Engineer: The target is a HIT family protein from Candidatus Saccharibacteria bacterium oral taxon 488.

Target sequence: MAVLDKNQCYLGKSFITLRQHKETLSDLDEVDWAELYQVIRQLEQAVKEAFGADVCNWECLMNNAVKAGQPTHVHWHLYPRYLGGATFAGEEFPDPKWPRHLEDAVHMVGDEIFREIMQALRSRLAGD

Starting minibinder: DEEVKEVVRKKFPDADLDIVVIEPLSPGGEYAVVAAHKKQDYNYVIRVTRDANGKLEAKLLGVIDSPIGSPGERISVKTLPR

Predicted starting complex, target first:
């Protein structure tokens, strides 16, 4: 399952999570990895073509589940990065700490801009 | 979808969850759910199933890292069949 975040501190910021419960990367089978490969390829191409992303960073972070005493679940965050920032639908999406990660950054977009971001990605993804 | 949302919210009433994704896994019986926790830096990953009596039941499978109050919307990405 892929999800577009409403926090667009990086334009195209999204995450991927498994439908089946797997707690660690070593628990994934070849079918899981083949599906992940297809999702990563399409999402990276989509953000590069739609928004001009210069590079895509990916994180698989399990810390907050362990901190909370809850079961972990395999997922990845996509952080498209922009040398000099990006502009989309008349809104600026700066990348001001390049090459460093923006800690705790929030950029909530309005519903109309969120729909335009979603449509730009959906038009480049083969799905529903 | 409202039936699935209702059973999830009843199962986890103190979490005040925002439903982000409901994905059917089989016709009429099984759902994958992702729900944002409004006060914690993670989302719930929930399985919803329909029992033999037609009643929906929710089970927490695990959590995924997420900034507090960070909702989103599903993107469909085509993958090859298993």
């Amino acid at each position: 399952m892929a999800v577009l975040d409403k926090n667009q501190c990086y334009l195209g910021k999204s995450f991927i999570t498994l439908r089946q419960h797997k707690e660690t990367l070593s628990d994934l089978d070849e079918v899981d990895w083949a599906e992940l490969y297809q999702v990563i390829r399409q999402l990276e191409q989509a953000v590069k073509e739609a928004f001009g992303a210069d590079v895509c960073n990916w994180e698989c972070l399990m810390n907050n589940a362990v901190k909370a005493g809850q079961p972990t679940h395999v997922h990845w965050h996509l952080y498209p990065r922009y040398l000099g920032g990006a502009t989309f639908a008349g809104e600026e999406f700066p990348d001001p700490k390049w090459p460093r990660h923006l800690e705790d950054a929030v950029h909530m977009v309005g519903d109309e801009i969120f729909r335009e971001i979603m449509q730009a990605l959906r038009s480049r993804l083969a799905g529903d | 979808d409202e039936e699935v949302k209702e059973v999830v919210r009843k199962k986890f009433p103190d979490a005040d969850l925002d439903i982000v994704v409901i994905e059917p896994l089989s016709p009429g019986g099984e759902y994958a759910v992702v729900a944002a926790h409004k006060k914690q830096d993670y989302n719930y990953v929930i399985r919803v199933t329909r029992d033999a009596n037609g009643k929906l039941e929710a089970k927490l499978l695990g959590v995924i890292d997420s900034p507090i109050g960070s909702p989103g919307e599903r993107i469909s990405v085509k993958t090859l069949p298993r």

Analyst: Every structure and binding change here is a computer prediction, not a laboratory measurement.

Engineer: Is the binder variant E23A/A32W/I64Y worth pursuing for binding?

Analyst: No, it is predicted to bind worse, and has no reliable placement on the target. Originally, binder E23 forms a salt bridge with target R19, A32 touches target M1, and I64 rests against target F15, H73 and H75. Losing the charge or crowding those sites with aromatic rings could be responsible.

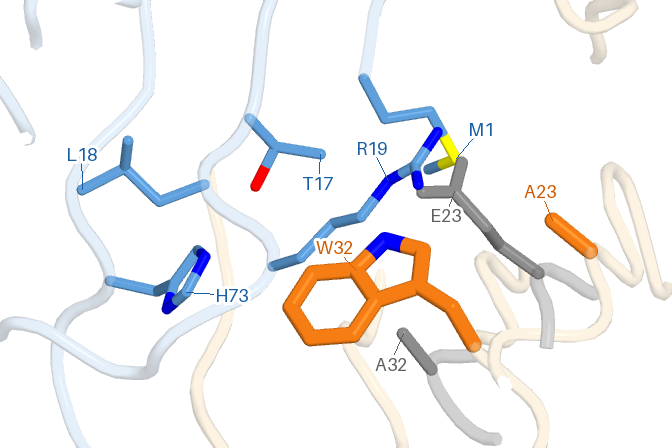
A32W and E23A near target M1, T17 and R19, with old side chains gray, new ones orange and target residues blue. Dashes in these pictures mark polar contacts in a single prediction; the description keeps to bonds found in a majority of the models.

Engineer: Should S70T/K78L/L80F be considered a gain-of-binding variant?

Analyst: No, it is expected to lose binding. Binder S70 only grazes target N7, while K78 and L80 hydrogen-bond through their backbones to target Q42 and Q38, respectively. The variant's position is too uncertain to show what becomes of those bonds.

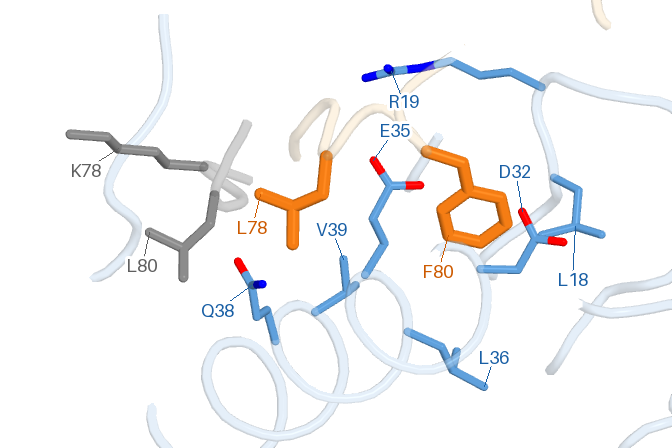
K78L and L80F, laid onto the earlier design's pose, near target E35, Q38 and V39.

Engineer: Is binding diminished in D41L/V45D/I64N/D65N?

Analyst: Yes, predicted binding is diminished, again without a dependable pose. Binder D41 gives up the charge that pairs with target K67, and D65, which hydrogen-bonds to the backbone of target N64, turns neutral. V45 and I64 both lie against target H73, and making them polar may also hurt.

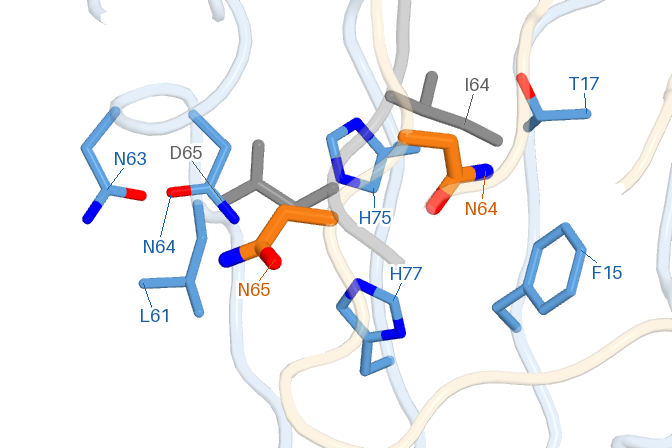
D65N and I64N among target F15, N64, H75 and H77.

Engineer: What happens to affinity when A32S/D41Y/R82T is introduced?

Analyst: Predicted affinity falls, and the starting sequence remains the best design so far. Tyrosine cannot reproduce binder D41's salt bridge with target K67, while A32 and R82 originally touch target M1 and V31. With no trustworthy pose, the cause stays open.

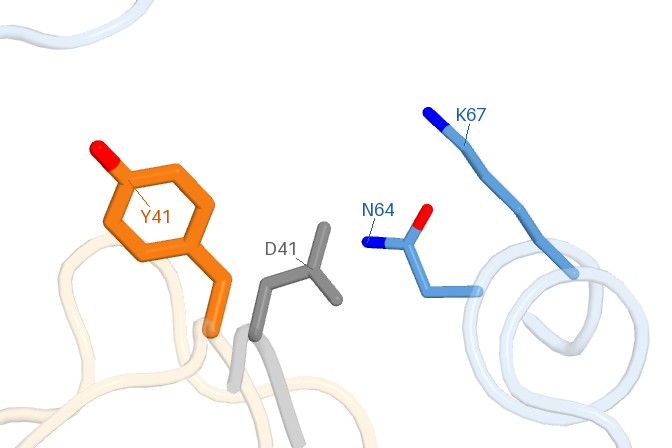
D41Y beside target N64 and K67.

Engineer: What's the effect of D65A/R74E/K78R?

Analyst: Negative, by prediction. Alanine at binder 65 keeps the backbone bonds to target H75 and H77, but loses aspartate's bond to the target N64 backbone and its contact with L61 and M62. That is a plausible cost. Binder 74 and 78 keep their backbone bonds to target R122 and Q42, though 78 loses the one to A126.

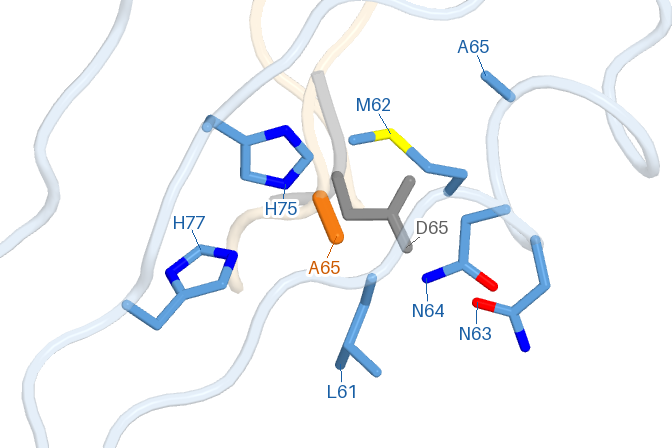
D65A near target L61, M62, N64, H75 and H77.

Engineer: Is I19A/P67E/R74L worth pursuing?

Analyst: Yes, it is predicted to bind far better and becomes the best design so far. Binder P67 has no steady contact, whereas glutamate there forms a salt bridge with target K13 and a hydrogen bond with N7, despite the like charge of D5 nearby. Binder L74 adds hydrophobic contact with target M1, and A19 just brushes target K6. The new pairing and packing both look useful, but their shares cannot be separated.

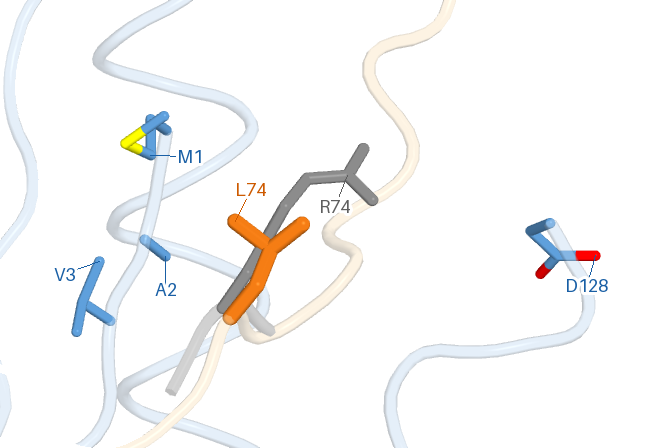
R74L beside target M1, A2 and V3.

Engineer: Building on that, should L25N/I64Y/E73I be considered a gain-of-binding variant?

Analyst: No, it loses a great deal of predicted binding and cannot be placed with confidence. Binder L25 normally leans on target R19, and E73 pairs with target R122, which isoleucine cannot do. I64Y now appears in a second losing design, hinting that tyrosine is too bulky beside target F15, H73 and H75.

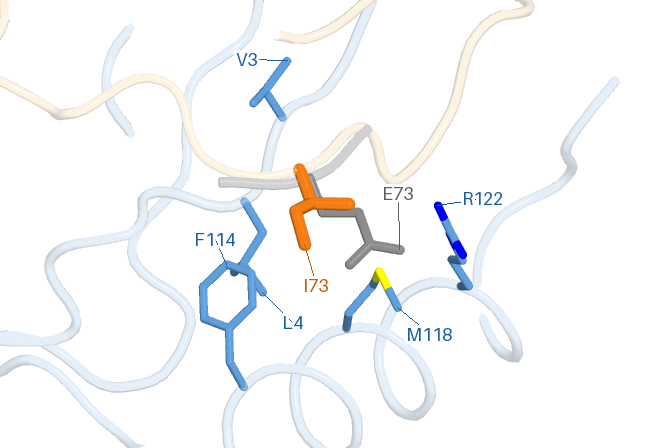
E73I near target F114, M118 and R122.

Engineer: Is binding diminished in E23D/R47K/I64A/L80M?

Analyst: No, predicted binding is about the same, so the best design so far stands. Binder D23 preserves the salt bridge with target R19, but K47 loses arginine's bond to that residue's backbone. Binder A64 reaches only target H75, and M80 has no steady contact. New contacts from binder V34 and V45 to target T17 may compensate.

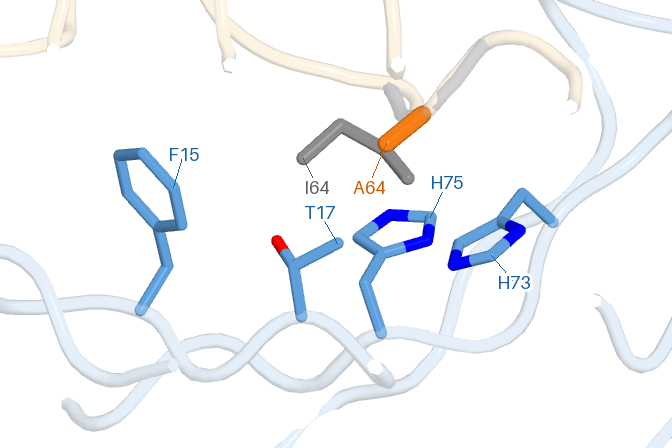
I64A facing target F15, T17, H73 and H75.

Engineer: What happens to affinity with D65S/E73N/S76N?

Analyst: Modelled affinity falls. Binder S65 bonds to the backbone of target L61 but gives up aspartate's bonds to target N63, N64 and A65. Binder N73 still touches target F114 and M118, without the salt bridge to R122. Position 76 stays marginal, so the lost carboxylates are the likelier explanation.

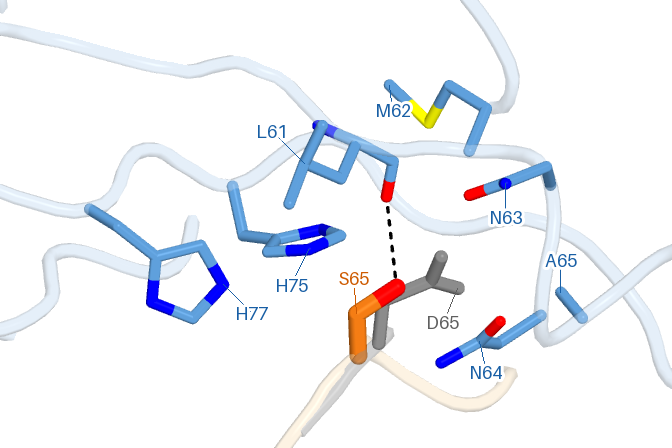
D65S near target L61, N63, N64 and A65.

Engineer: And the effect of V34L/E67D/S70Y?

Analyst: Negative, in the prediction. Binder D67 retains the salt bridge with target K13 and the bond to N7, but fits less closely against N7. Binder Y70 lies against target K6 in place of serine's backbone pairing, and binder D18 loses its bond to K6 too. L34 adds contact with target T17, apparently not enough to offset this.

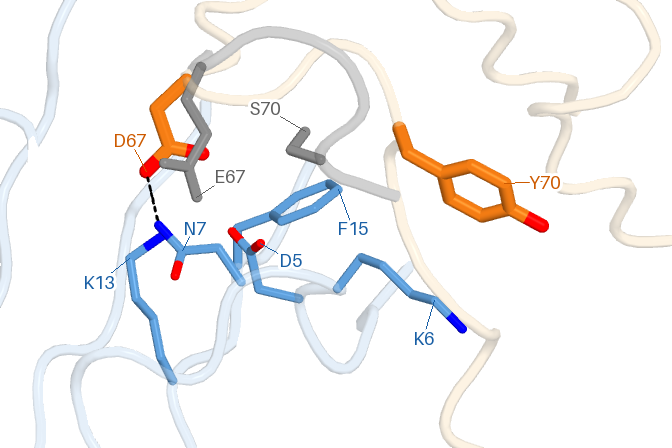
E67D and S70Y near target D5, K6, N7 and K13.

Engineer: Is E57T/P71V/S76P/L80P worth pursuing?

Analyst: Yes, it is predicted to bind better and is now the best design so far. Binder S76 hardly reaches target L125, while proline settles against both L125 and R122. Prolines at 76 and 80 may also stiffen the binder's tail. V71 makes only light contacts, including target V3 and F15, and T57 has no steady partner. Some hydrogen bonds disappear elsewhere, so contacts explain the gain only partly.

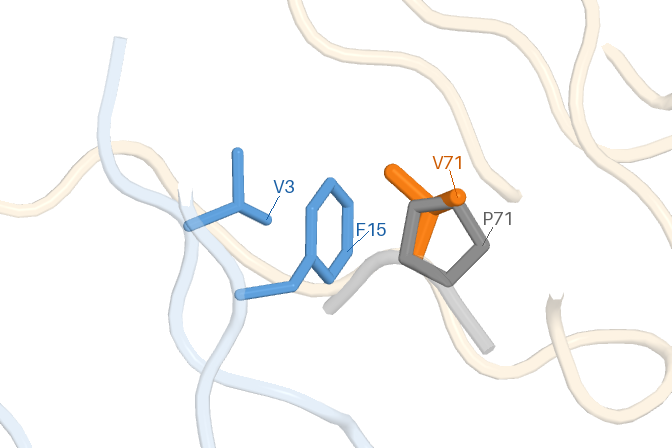
P71V beside target V3 and F15.

Engineer: On that background, should D41P/I64L/S66G be considered a gain-of-binding variant?

Analyst: Yes, it gains predicted binding and takes over as the best design so far. Binder L64 keeps isoleucine's contacts with target F15, H73 and H75 and adds T17, perhaps because its branching fits better. Binder P41 keeps a backbone bond to target N64 but drops the salt bridge with K67, so that pairing looks dispensable. G66, like serine, only skims target N64, while binder S70 gains bonds to target D5 and N7.

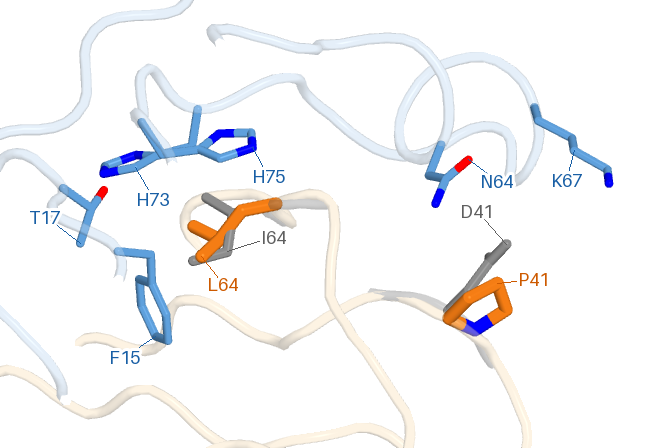
I64L and D41P near target F15, T17, N64, K67, H73 and H75.

Engineer: Is binding diminished in A32G/G62N/D65Y/E73A?

Analyst: Yes, predicted binding is greatly diminished. Binder Y65 lies along target N64, A65, A68 and Q70, abandoning the hydrogen bonds to N64, H75 and H77. Binder A73 loses the salt bridge with target R122. These losses seem to outweigh binder N62's new bond to target H21, while position 32 stays peripheral.

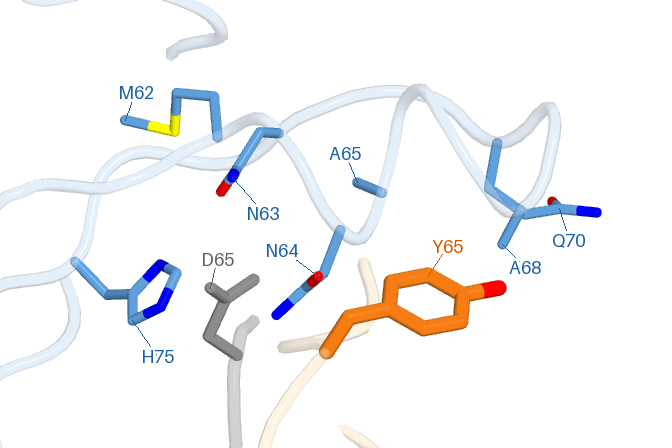
D65Y near target N64, A65, A68, Q70 and H75.

Engineer: What happens to affinity with V21I/E23M/L60I?

Analyst: Computed affinity falls sharply. Binder I21 adds contact with target M1, and I60 with target Q70, but M23 loses glutamate's salt bridge with target R19. Since the design with aspartate at 23 keeps that bridge and holds level, the missing negative charge is a reasonable suspect.

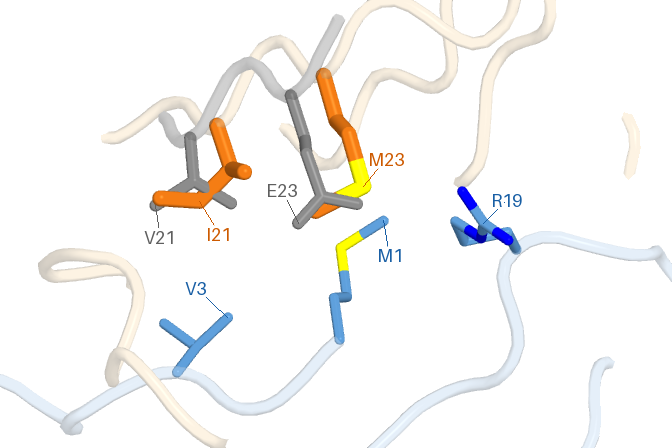
E23M and V21I near target M1, V3 and R19.

Engineer: What's the effect of D18S/E73D/K78M?

Analyst: The prediction is negative. Binder D73 still pairs with target R122, but loses the backbone pairing with L4 and contact with F114, suggesting that glutamate's length matters as well as its charge. Binder S18 also lets go of target K6, and M78 loses lysine's salt bridge with target D128.

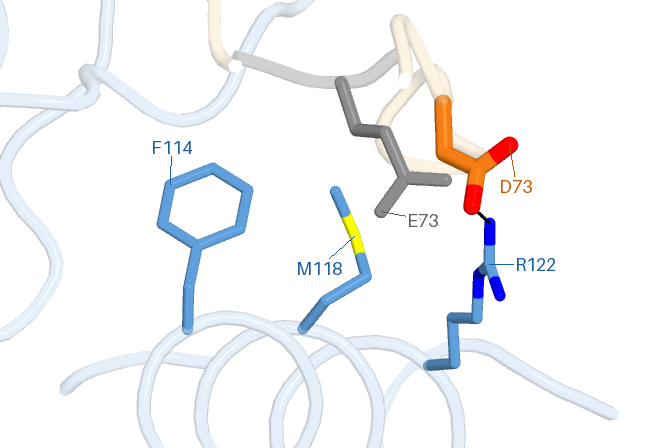
E73D near target F114, M118 and R122.

Engineer: Is A32F/V71A/P80L worth pursuing?

Analyst: No, it is predicted to bind much worse. Binder F32 spreads across target M1, T17, L18 and R19, where alanine scarcely touches M1, and L80 bonds to target Q38. However, A71 trades valine's contact with target F15 for a backbone bond to K6, and binder D18, P41 and L64 all lose contacts. The large ring may be displacing the binder.

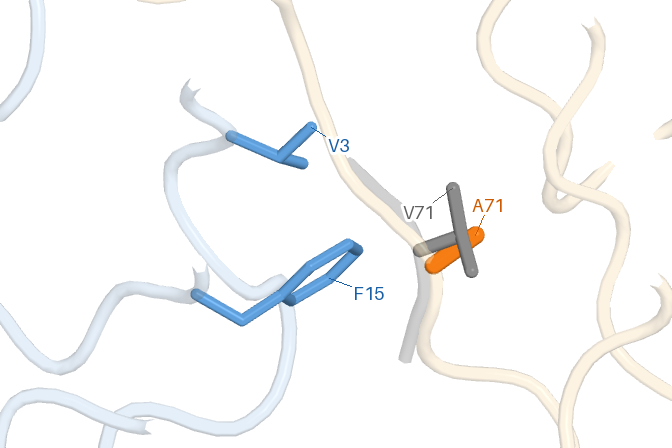
V71A beside target V3 and F15.

Engineer: Should E67P/V71P/P80L be considered a gain-of-binding variant?

Analyst: No, it suffers a large predicted loss. These mutations all restore starting residues. Binder P71 still meets target F15 and L80 regains its bond to target Q38, but P67 forfeits the salt bridge with target K13 and the bond to N7. That supports a role for glutamate at 67, although P80L also appears in the previous losing design.

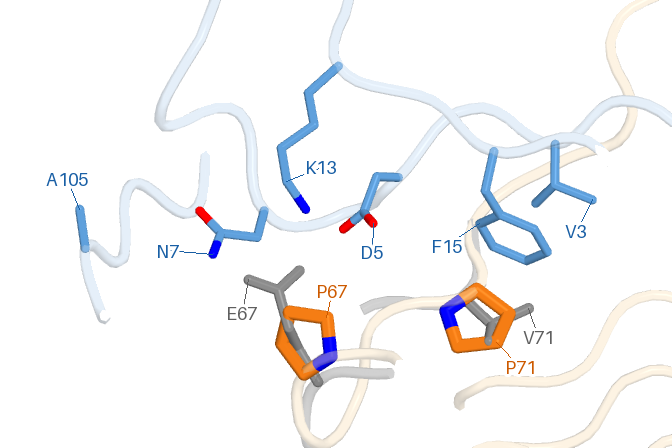
E67P and V71P near target D5, N7, K13 and F15.

Engineer: Is binding diminished in L61N/G72W/P80H?

Analyst: Yes, modelled binding is severely diminished. Binder N61 keeps leucine's contacts with target H21, and position 80 remains marginal. Binder G72 pairs its backbone with target L4, whereas tryptophan loses that pairing and presses against target V3, D5 and F15. Its bulk probably pries the strands apart.

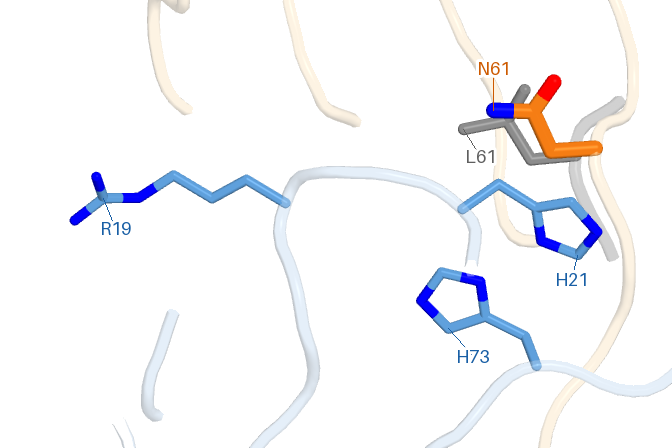
L61N near target R19, H21 and H73.

Engineer: Which design is best overall?

Analyst: The one combining I19A/P67E/R74L, E57T/P71V/S76P/L80P and D41P/I64L/S66G. It has a confidently modelled interface and is predicted to bind far better than the start.

Final sequence: DEEVKEVVRKKFPDADLDAVVIEPLSPGGEYAVVAAHKKQPYNYVIRVTRDANGKLTAKLLGVLDGEIGSVGELIPVKTPPR

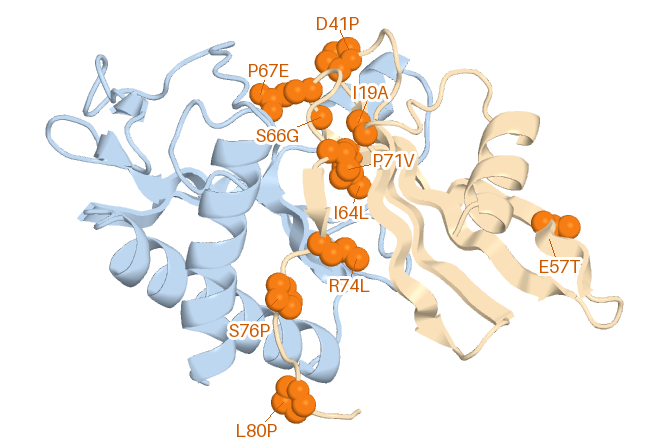
The whole final complex, with the target pale blue, the binder pale orange and side chains that differ from the start as orange spheres.

Engineer: What does this target want from a binder?

Analyst: The predictions favor backbone pairing with the target's N-terminal stretch, from binder S70, G72, E73 and I75 to target K6, L4 and A2, with glycine kept at 72. They favor acidic binder residues at 23 for target R19, at 67 for K13 and at 73 for R122, preferably glutamate at the last two. Aspartate at 65 suits the backbone around target N64.

Modest hydrophobic side chains supply the packing: binder L64 and V71 against target F15, L74 against M1, P76 against L125, and I75 and V77 against L43. The predictions argue against removing those acids, or placing large aromatics at binder 32, 64, 65, 70 or 72, even where they add contact. Because the mutations all come in groups, each single-position preference remains an inference.